Antibody variants against a quinol monooxygenase

The target is quinol monooxygenase from Nannocystis: MAIRQVITFRVQRGAAQAFIDGFGPIIDKVRGEDGCEQYELFVGHSDPDLLVMLERWRDVAAMQGALAKHYKGPDDPSVAFFRLVEGPPTRERYEV

The starting antibody Fv, numbered sequentially along each chain, is: VH: QVQLVQSGAEVKKPGASVKVSCKASGYTSTDAYNNWVRQAPGQGLEWMGDIRLNTGTTQYDKKFQGRVTMTRDTSISTAYMELSRLRSDDTAVYYCARYFYDKSKKELKIVWGQGTTVTVSS VL: DIQMTQSPSFLSASVGDRVTITCRASQGIAFSLAWYQQKPEKAPKRLIYAAVLLSSGVPSRFSGSGSGTEFTLTISSLQPEDFATYYCQQSYGGTSTFGQGTKLEIK

Predicted structure:
């Protein structure tokens, strides 16, 4: 069934815009994928080093397929911006 | 380009307080973190804390919690660090440093002030 | 509280040498590490941030590697202006700690 995923990132102090600019190309590609209903990155109103990805997908298979296409391995230059994240992101998944 | 200019050297007695200023010039963004780092003679660098200039929110190293206060006045682009109940081992050069994103160069930058020597002697 | 330990504390090398300085964190800090160069009576200069990203204006002979608890600064061909003290800095979780420093001396 449809799912919502919420991912919270804490980035190095002052690094939010660098993270946003690095993530933008991937976000644009993922938004174009079949079954992607929402894929948006938000900055914390009170804490600008806190960012939240709000995702909505038709189903888990659509999500897994789309993300597998556009996320290269952790050492690939296209995801170097994740090096600005401090600690493991949190992830929450909900059935809608 | 962004420059940080700190207040001049200070000589203090034990038990006193010192307040060091750090003024930015050439700065076009109001959102930055201002860090304070000190270095005792012949010693390494020691992080004291930072302040978010837009909000005034602070974070201090545990060693200085209760003795340090960091403030700012955004109208004159200036950050302050005050250290109270000074002792001889607080003798150091005190640096301010600012992190900010330079969108034109697409780079997360840091700029340092020239340092302020504080001498605490009995 | 995250402790940062650098090795070696002193390093003697010649112009043209390849130099490696290491930093160990007492717990995992992901990529939240920077490398600084400091010359006498000067403010530090950042060389590397996010463990691996070269700061602008820093020569390409400088490189950083590592993640988690083990980090390395490498100078591929030492130049006369590289003789200085080097510090790592962690900034994981919003607070920060410097390593004790590595003094790099000529010969």
């Amino acid at each position: 069934m449809a799912i919502r995923q919420v991912i919270t990132f804490r980035v190095q102090r002052g690094a939010a815009q660098a993270f946003i600019d690095g993530f933008g190309p991937i976000i644009d590609k993922v938004r174009g994928e079949d079954g992607c209903e929402q894929y948006e990155l938000f900055v914390g109103h009170s804490d600008p080093d806190l960012l939240v990805m709000l995702e909505r997908w038709r189903d888990v298979a659509a999500m897994q397929g789309a993300l597998a296409k556009h996320y290269k391995g952790p050492d690939d230059p296209s995801v170097a911006f994740f090096r600005l994240v401090e600690g493991p992101p949190t992830r929450e998944r909900y059935e809608v | 380009q962004v420059q940080l200019v700190q207040s001049g050297a200070e000589v203090k007695k034990p038990g006193a307080s010192v307040k060091v200023s750090c003024k930015a010039s050439g700065y076009t963004s109001t959102d930055a973190y201002n860090n304070w780092v000190r270095q005792a003679p012949g010693q390494g660098l020691e992080w004291m804390g930072d302040i978010r200039l837009n909000t005034g929110t602070t974070q201090y190293d545990k060693k200085f919690q209760g003795r340090v206060t960091m403030t700012r006045d955004t109208s004159i682009s200036t950050a302050y660090m005050e250290l109270s109940r000074l002792r001889s081992d607080d003798t150091a050069v005190y640096y301010c440093a600012r992190y900010f994103y330079d969108k034109s160069k697409k780079e997360l930058k840091i700029v340092w002030g020239q340092g302020t020597t504080v001498t605490v002697s009995s | 509280d995250i402790q940062m330990t650098q090795s070696p504390s002193f390093l003697s090398a010649s112009v043209g040498d390849r130099v490696t300085i290491t930093c160990r964190a007492s717990q995992g800090i992901a990529f939240s590490l920077a490398w600084y160069q400091q010359k006498p009576e000067k403010a530090p200069k950042r060389l590397i941030y996010a463990a691996v990203l070269l700061s602008s204006g820093v020569p390409s002979r400088f490189s950083g590697s590592g993640s988690g608890t083990e980090f390395t600064l490498t100078i591929s061909s030492l130049q006369p202006e590289d003789f200085a003290t080097y510090y790592c800095q962690q900034s994981y979780g919003g607070t920060s700690t410097f390593g004790q420093g590595t003094k790099l001396e000529i010969k």

All structures and binding outcomes here are computed predictions, and none has been checked by experiment.

Q: The starting design is the current lead. What is the effect of tryptophan in place of heavy-chain Tyr33, in CDR-H1?

A: Predicted affinity stays about the same, and tyrosine is kept. Tyr33 rests against the target's Arg13, Gly14 and Asp49 and hydrogen-bonds to Asp49. Tryptophan still covers Arg13 and Gly14 but trades Asp49 for Pro48. This suggests that an aromatic face against these target loops matters more than that particular hydrogen bond.

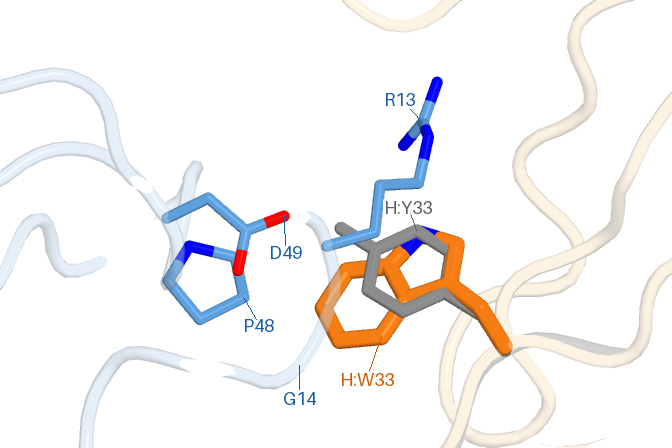
Tryptophan (orange) in place of heavy-chain Tyr33 (gray), with target Arg13, Gly14, Pro48 and Asp49 in blue. Each close-up shows one of several predicted models, with close polar atoms joined by dashes; a bond that most other predictions lack is treated as absent in the text.

Q: What does asparagine do in place of light-chain Ser32, in CDR-L1?

A: The variant is predicted to bind about as well as the current lead, so serine stays. Serine only grazes target Glu86, whereas the longer asparagine lies against target Gln12 and hydrogen-bonds to it. Polar groups must shed water to pair up, which may cancel the benefit of the new bond.

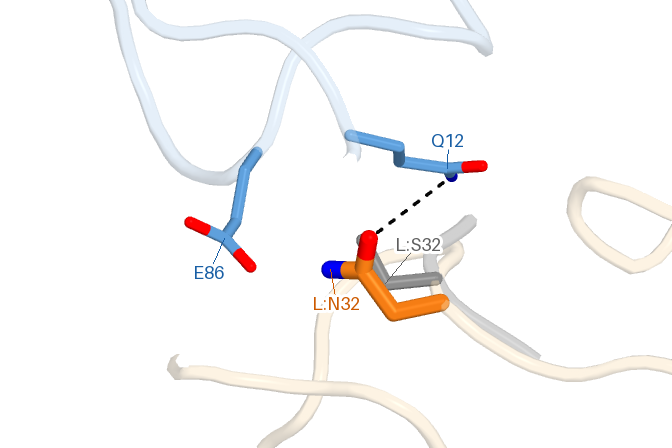
Asparagine in place of light-chain Ser32, with target Gln12 and Glu86.

Q: How does the design fare with valine in place of light-chain Ala30, also in CDR-L1?

A: Predicted affinity decreases, and the edit is dropped. Alanine sits at the fringe of the interface, just brushing target Val85 and Gly87. With valine the complex cannot be modelled reliably, so there are no new contacts to examine. A branched, nonpolar side chain may be a poor fit so close to the target's backbone.

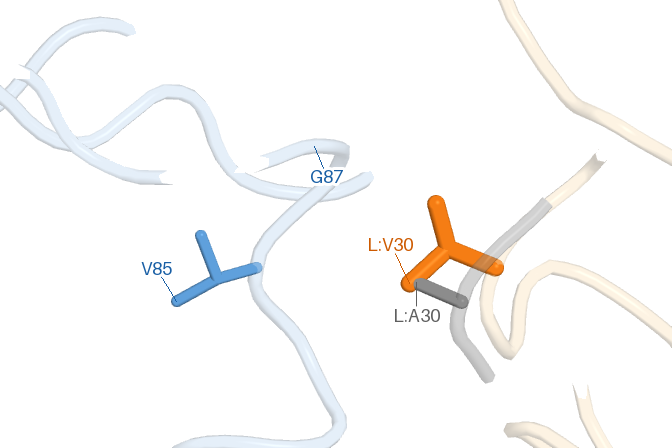
Valine in place of light-chain Ala30, with target Val85 and Gly87.

Q: Back in CDR-H1, what happens with arginine in place of heavy-chain Tyr33?

A: This variant is predicted to bind worse, and Tyr33 remains. The tyrosine ring lies on target Arg13, Gly14 and Asp49, while the arginine variant has no dependable placement on the target. Since tryptophan is tolerated here, the likely trouble is the loss of an aromatic ring, a positive charge next to Arg13, or both.

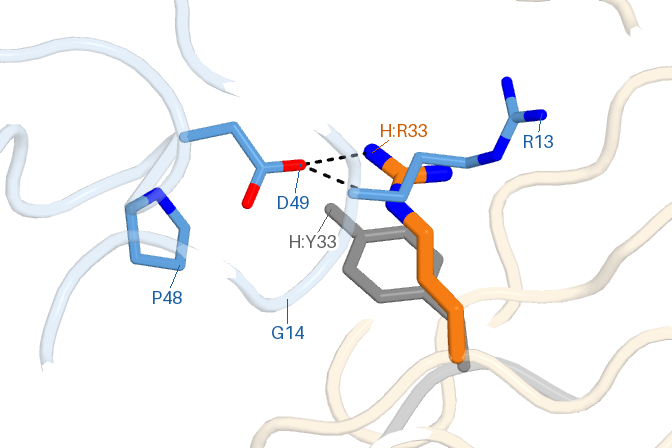
Arginine in place of heavy-chain Tyr33, with target Arg13, Gly14, Pro48 and Asp49.

Q: What follows from serine in place of heavy-chain Arg52, in CDR-H2?

A: There is little change in predicted affinity, and the current lead stands. The long arginine side chain leans on target Pro48, whereas serine makes no lasting contact with the target. The contact with Pro48 therefore appears to contribute little.

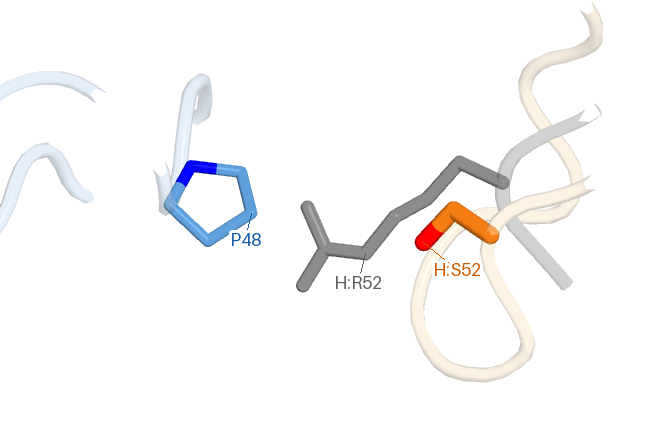
Serine in place of heavy-chain Arg52, with target Pro48.

Q: In CDR-H3, what is the result of asparagine in place of heavy-chain Tyr101?

A: Predicted affinity decreases, so tyrosine is retained. Tyr101 lies along a target helix, touching Gln17, Ala18 and Asp21 and hydrogen-bonding to Asp21. The asparagine variant yields no trustworthy bound structure. Asparagine can also form hydrogen bonds, but it probably lacks both the reach and the broad surface that tyrosine offers this helix.

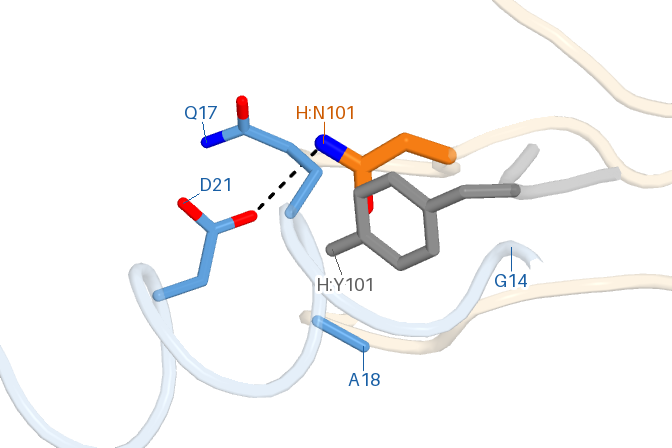
Asparagine in place of heavy-chain Tyr101, with target Gly14, Gln17, Ala18 and Asp21.

Q: Further along that loop, what about serine in place of heavy-chain Lys103?

A: Predicted binding is essentially unchanged, and the edit is not carried forward. The lysine's salt bridge to target Asp21 disappears, and serine finds no steady partner. Elsewhere, light-chain Tyr49 comes to rest on target Leu84. Either the salt bridge is worth little, as is common near solvent, or the new contact offsets its loss.

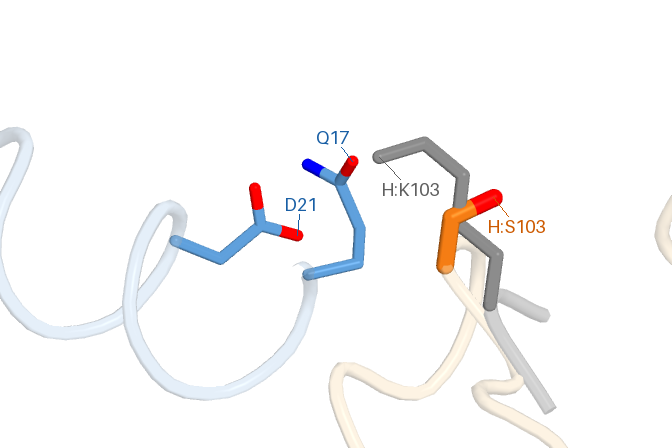
Serine in place of heavy-chain Lys103, with target Gln17 and Asp21.

Q: How does tryptophan in place of light-chain Ala50, in CDR-L2, affect the design?

A: The design is predicted to bind worse, and alanine stays. Its methyl group already touches target Arg83, so there may be no room for a bulky indole ring. Crowding is only an inference, because the tryptophan variant's position on the target is uncertain.

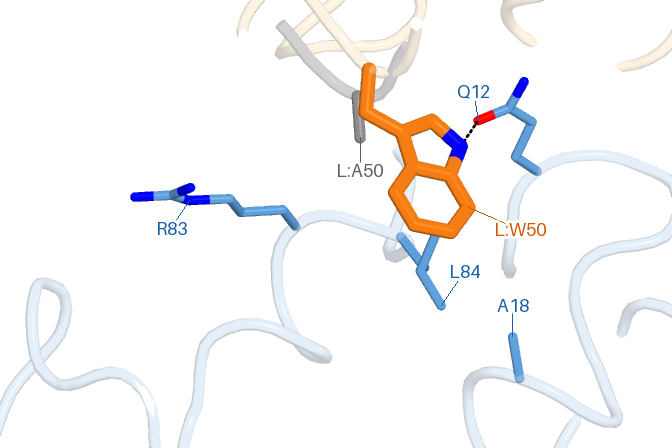
Tryptophan in place of light-chain Ala50, with target Gln12, Ala18, Arg83 and Leu84.

Q: What comes of glycine in place of light-chain Ser91, in CDR-L3?

A: Predicted affinity holds about level, leaving the current lead as it is. Serine and glycine alike make only glancing contact with target Glu86, so the serine side chain seems to do little at this interface.

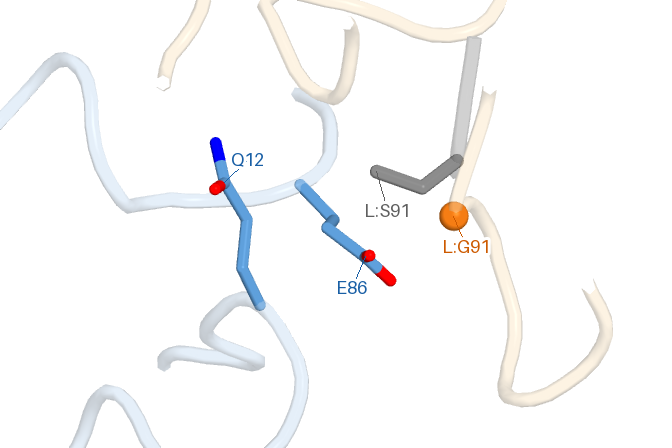
Glycine in place of light-chain Ser91, with target Gln12 and Glu86.

Q: Returning to CDR-L1, what does serine do in place of light-chain Ala30?

A: Predicted affinity increases greatly, and this variant becomes the current lead. Where alanine merely skims target Val85 and Gly87, serine hydrogen-bonds to the backbone of Gly87. Heavy-chain Leu108, in CDR-H3, also gains contact with target Ala18. Glycine has no side chain to shield its backbone, and a small hydroxyl-bearing residue plausibly suits that spot in a way that valine, bulkier and nonpolar, does not. The added heavy-chain contact hints that the Fv as a whole settles more snugly.

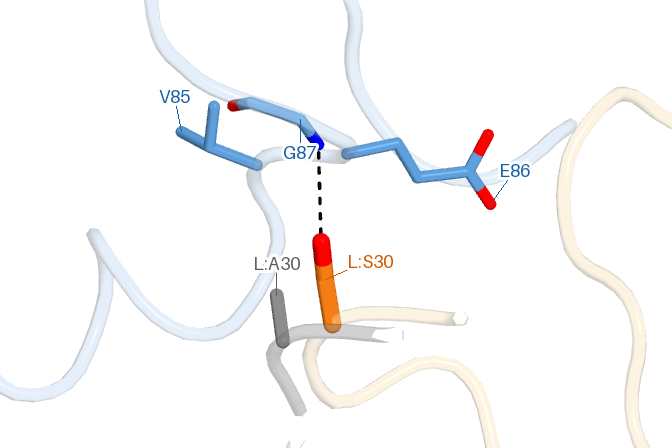
Serine in place of light-chain Ala30, with target Val85, Glu86 and Gly87.

Q: With light-chain Ser30 carried forward, what is the effect of serine in place of light-chain Gly93, in CDR-L3?

A: The variant is predicted to bind far worse, and glycine is kept. Both residues hydrogen-bond to target Glu86 through their backbone, so the contacts do not explain the drop. The loop may need a backbone shape or a close approach that glycine allows and serine resists.

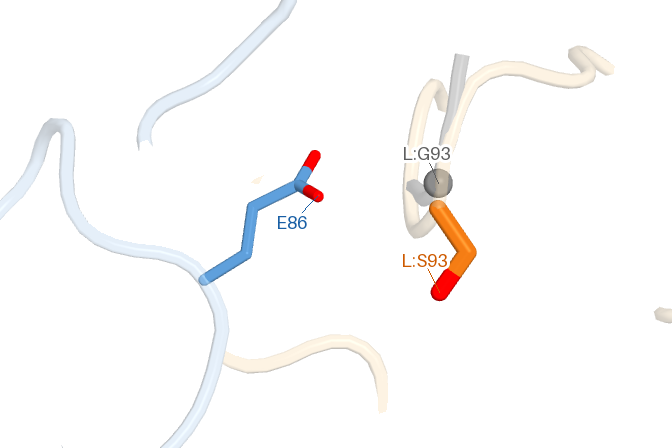
Serine in place of light-chain Gly93, with target Glu86.

Q: What happens with tyrosine in place of light-chain Phe31, in CDR-L1?

A: Predicted affinity increases, and Tyr31 joins Ser30 in the current lead. Phenylalanine lies against target Arg83, and its backbone hydrogen-bonds to target Gln12. Tyrosine keeps the Arg83 contact without that bond, so the contacts give no clear reason for the gain. Possibly a ring with a polar tip is better suited to the surroundings of a charged arginine.

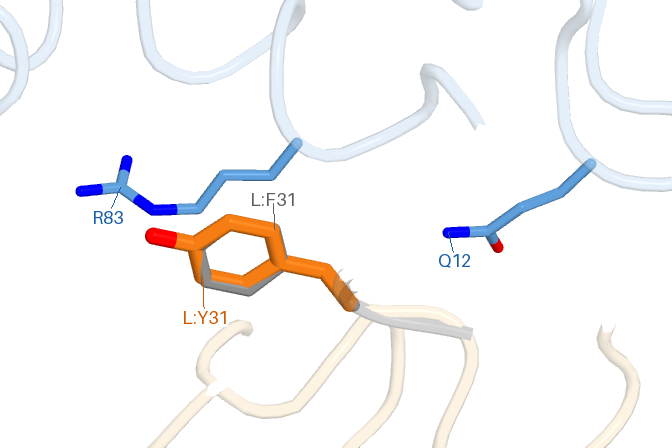
Tyrosine in place of light-chain Phe31, with target Gln12 and Arg83.

Q: How does the design respond to phenylalanine in place of light-chain Leu53, in CDR-L2?

A: It is predicted to bind better, and Phe53 is carried into the current lead. Leucine has no consistent contact with the target, whereas phenylalanine reaches Ala80 on a target helix. Neighbouring light-chain Val52 meanwhile loses contact with target Arg83. A flat nonpolar ring is a natural partner for alanine's methyl group, and this packing seems to outweigh the loss.

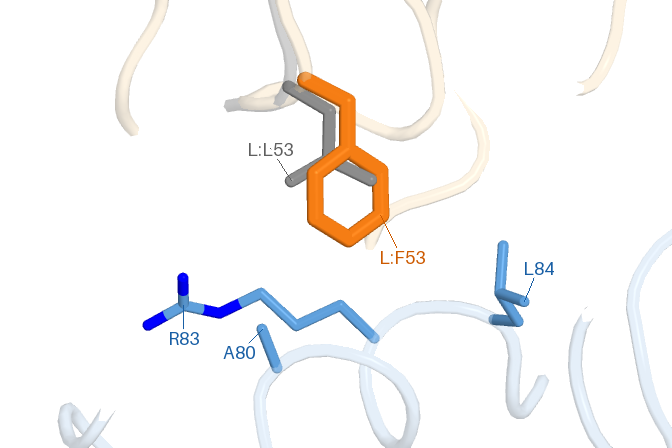
Phenylalanine in place of light-chain Leu53, with target Ala80, Arg83 and Leu84.

Q: What does a trial of arginine in place of heavy-chain Tyr99, in CDR-H3, show?

A: Predicted affinity hardly moves, and tyrosine stays. Tyr99 lightly touches target Arg13 and Gly14, and arginine just grazes Arg13, while light-chain Val52 regains its contact with target Arg83. Arginine may be tolerated here, unlike at heavy-chain position 33, because this position is only loosely engaged with Arg13.

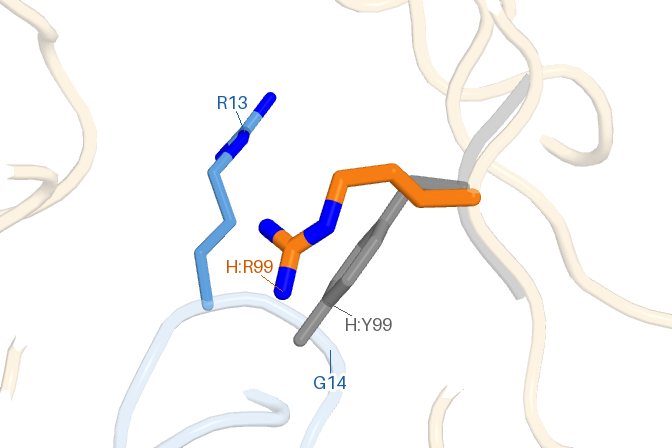
Arginine in place of heavy-chain Tyr99, with target Arg13 and Gly14.

Q: What is the result of arginine in place of light-chain Tyr31, in CDR-L1?

A: The variant is predicted to bind about as well as the current lead, which keeps Tyr31. Like tyrosine, arginine lies against target Arg83, and the backbone hydrogen bond to target Gln12 returns. The edit also brings a positive charge close to that of Arg83, so the restored bond and the repulsion may roughly cancel.

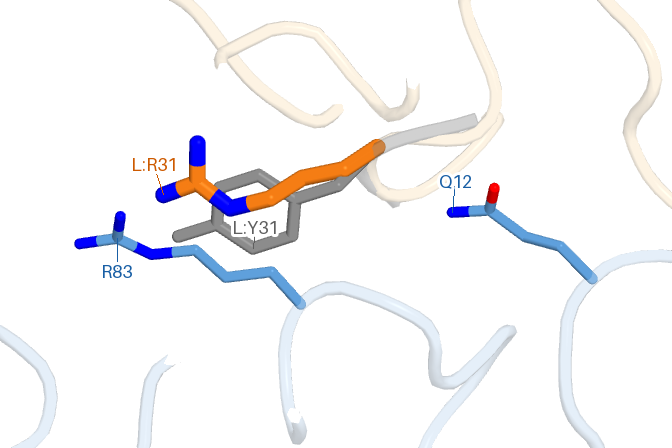
Arginine in place of light-chain Tyr31, with target Gln12 and Arg83.

The best design overall carries light-chain Ser30, Tyr31 and Phe53. Its interface is modelled with confidence, and it is predicted to bind far better than the starting design. Its sequence is: VH: QVQLVQSGAEVKKPGASVKVSCKASGYTSTDAYNNWVRQAPGQGLEWMGDIRLNTGTTQYDKKFQGRVTMTRDTSISTAYMELSRLRSDDTAVYYCARYFYDKSKKELKIVWGQGTTVTVSS VL: DIQMTQSPSFLSASVGDRVTITCRASQGISYSLAWYQQKPEKAPKRLIYAAVFLSSGVPSRFSGSGSGTEFTLTISSLQPEDFATYYCQQSYGGTSTFGQGTKLEIK

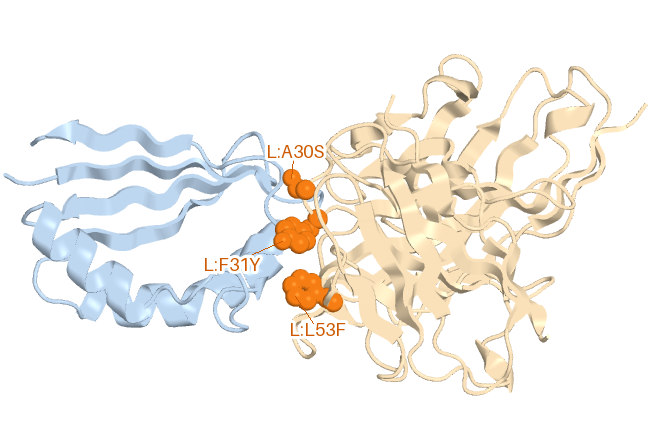
The whole final complex, with the target in pale blue, the binder in pale orange and the side chains that differ from the start as orange spheres.

On the light chain, the predictions favor a small hydrogen-bonding side chain at position 30, where serine meets the backbone of target Gly87 and gives the largest gain. They also favor a long, polar-tipped residue such as tyrosine at 31 against target Arg83, and phenylalanine at 53 against target Ala80. Target Glu86 is held by light-chain Ser32, Tyr92 and the backbone of Gly93.

On the heavy chain, they favor an aromatic ring at 33 over target Arg13 and Gly14, and tyrosine at 101 along the target helix from Gln17 to Asp21. In the final model, heavy-chain Asp50 forms a salt bridge with target Arg13, heavy-chain Gln59 touches the same arginine, and heavy-chain Leu108 covers target Ala15 and Ala18, though no trial tests these positions.

Heavy-chain positions 52, 99 and 103 and light-chain positions 32 and 91 accept the edits tried with little predicted effect. The predictions argue against replacing the rings at heavy-chain 33 and 101 with nonaromatic polar residues, and against valine at light-chain 30, a bulky ring at light-chain 50, or even a side chain as small as serine's at light-chain 93.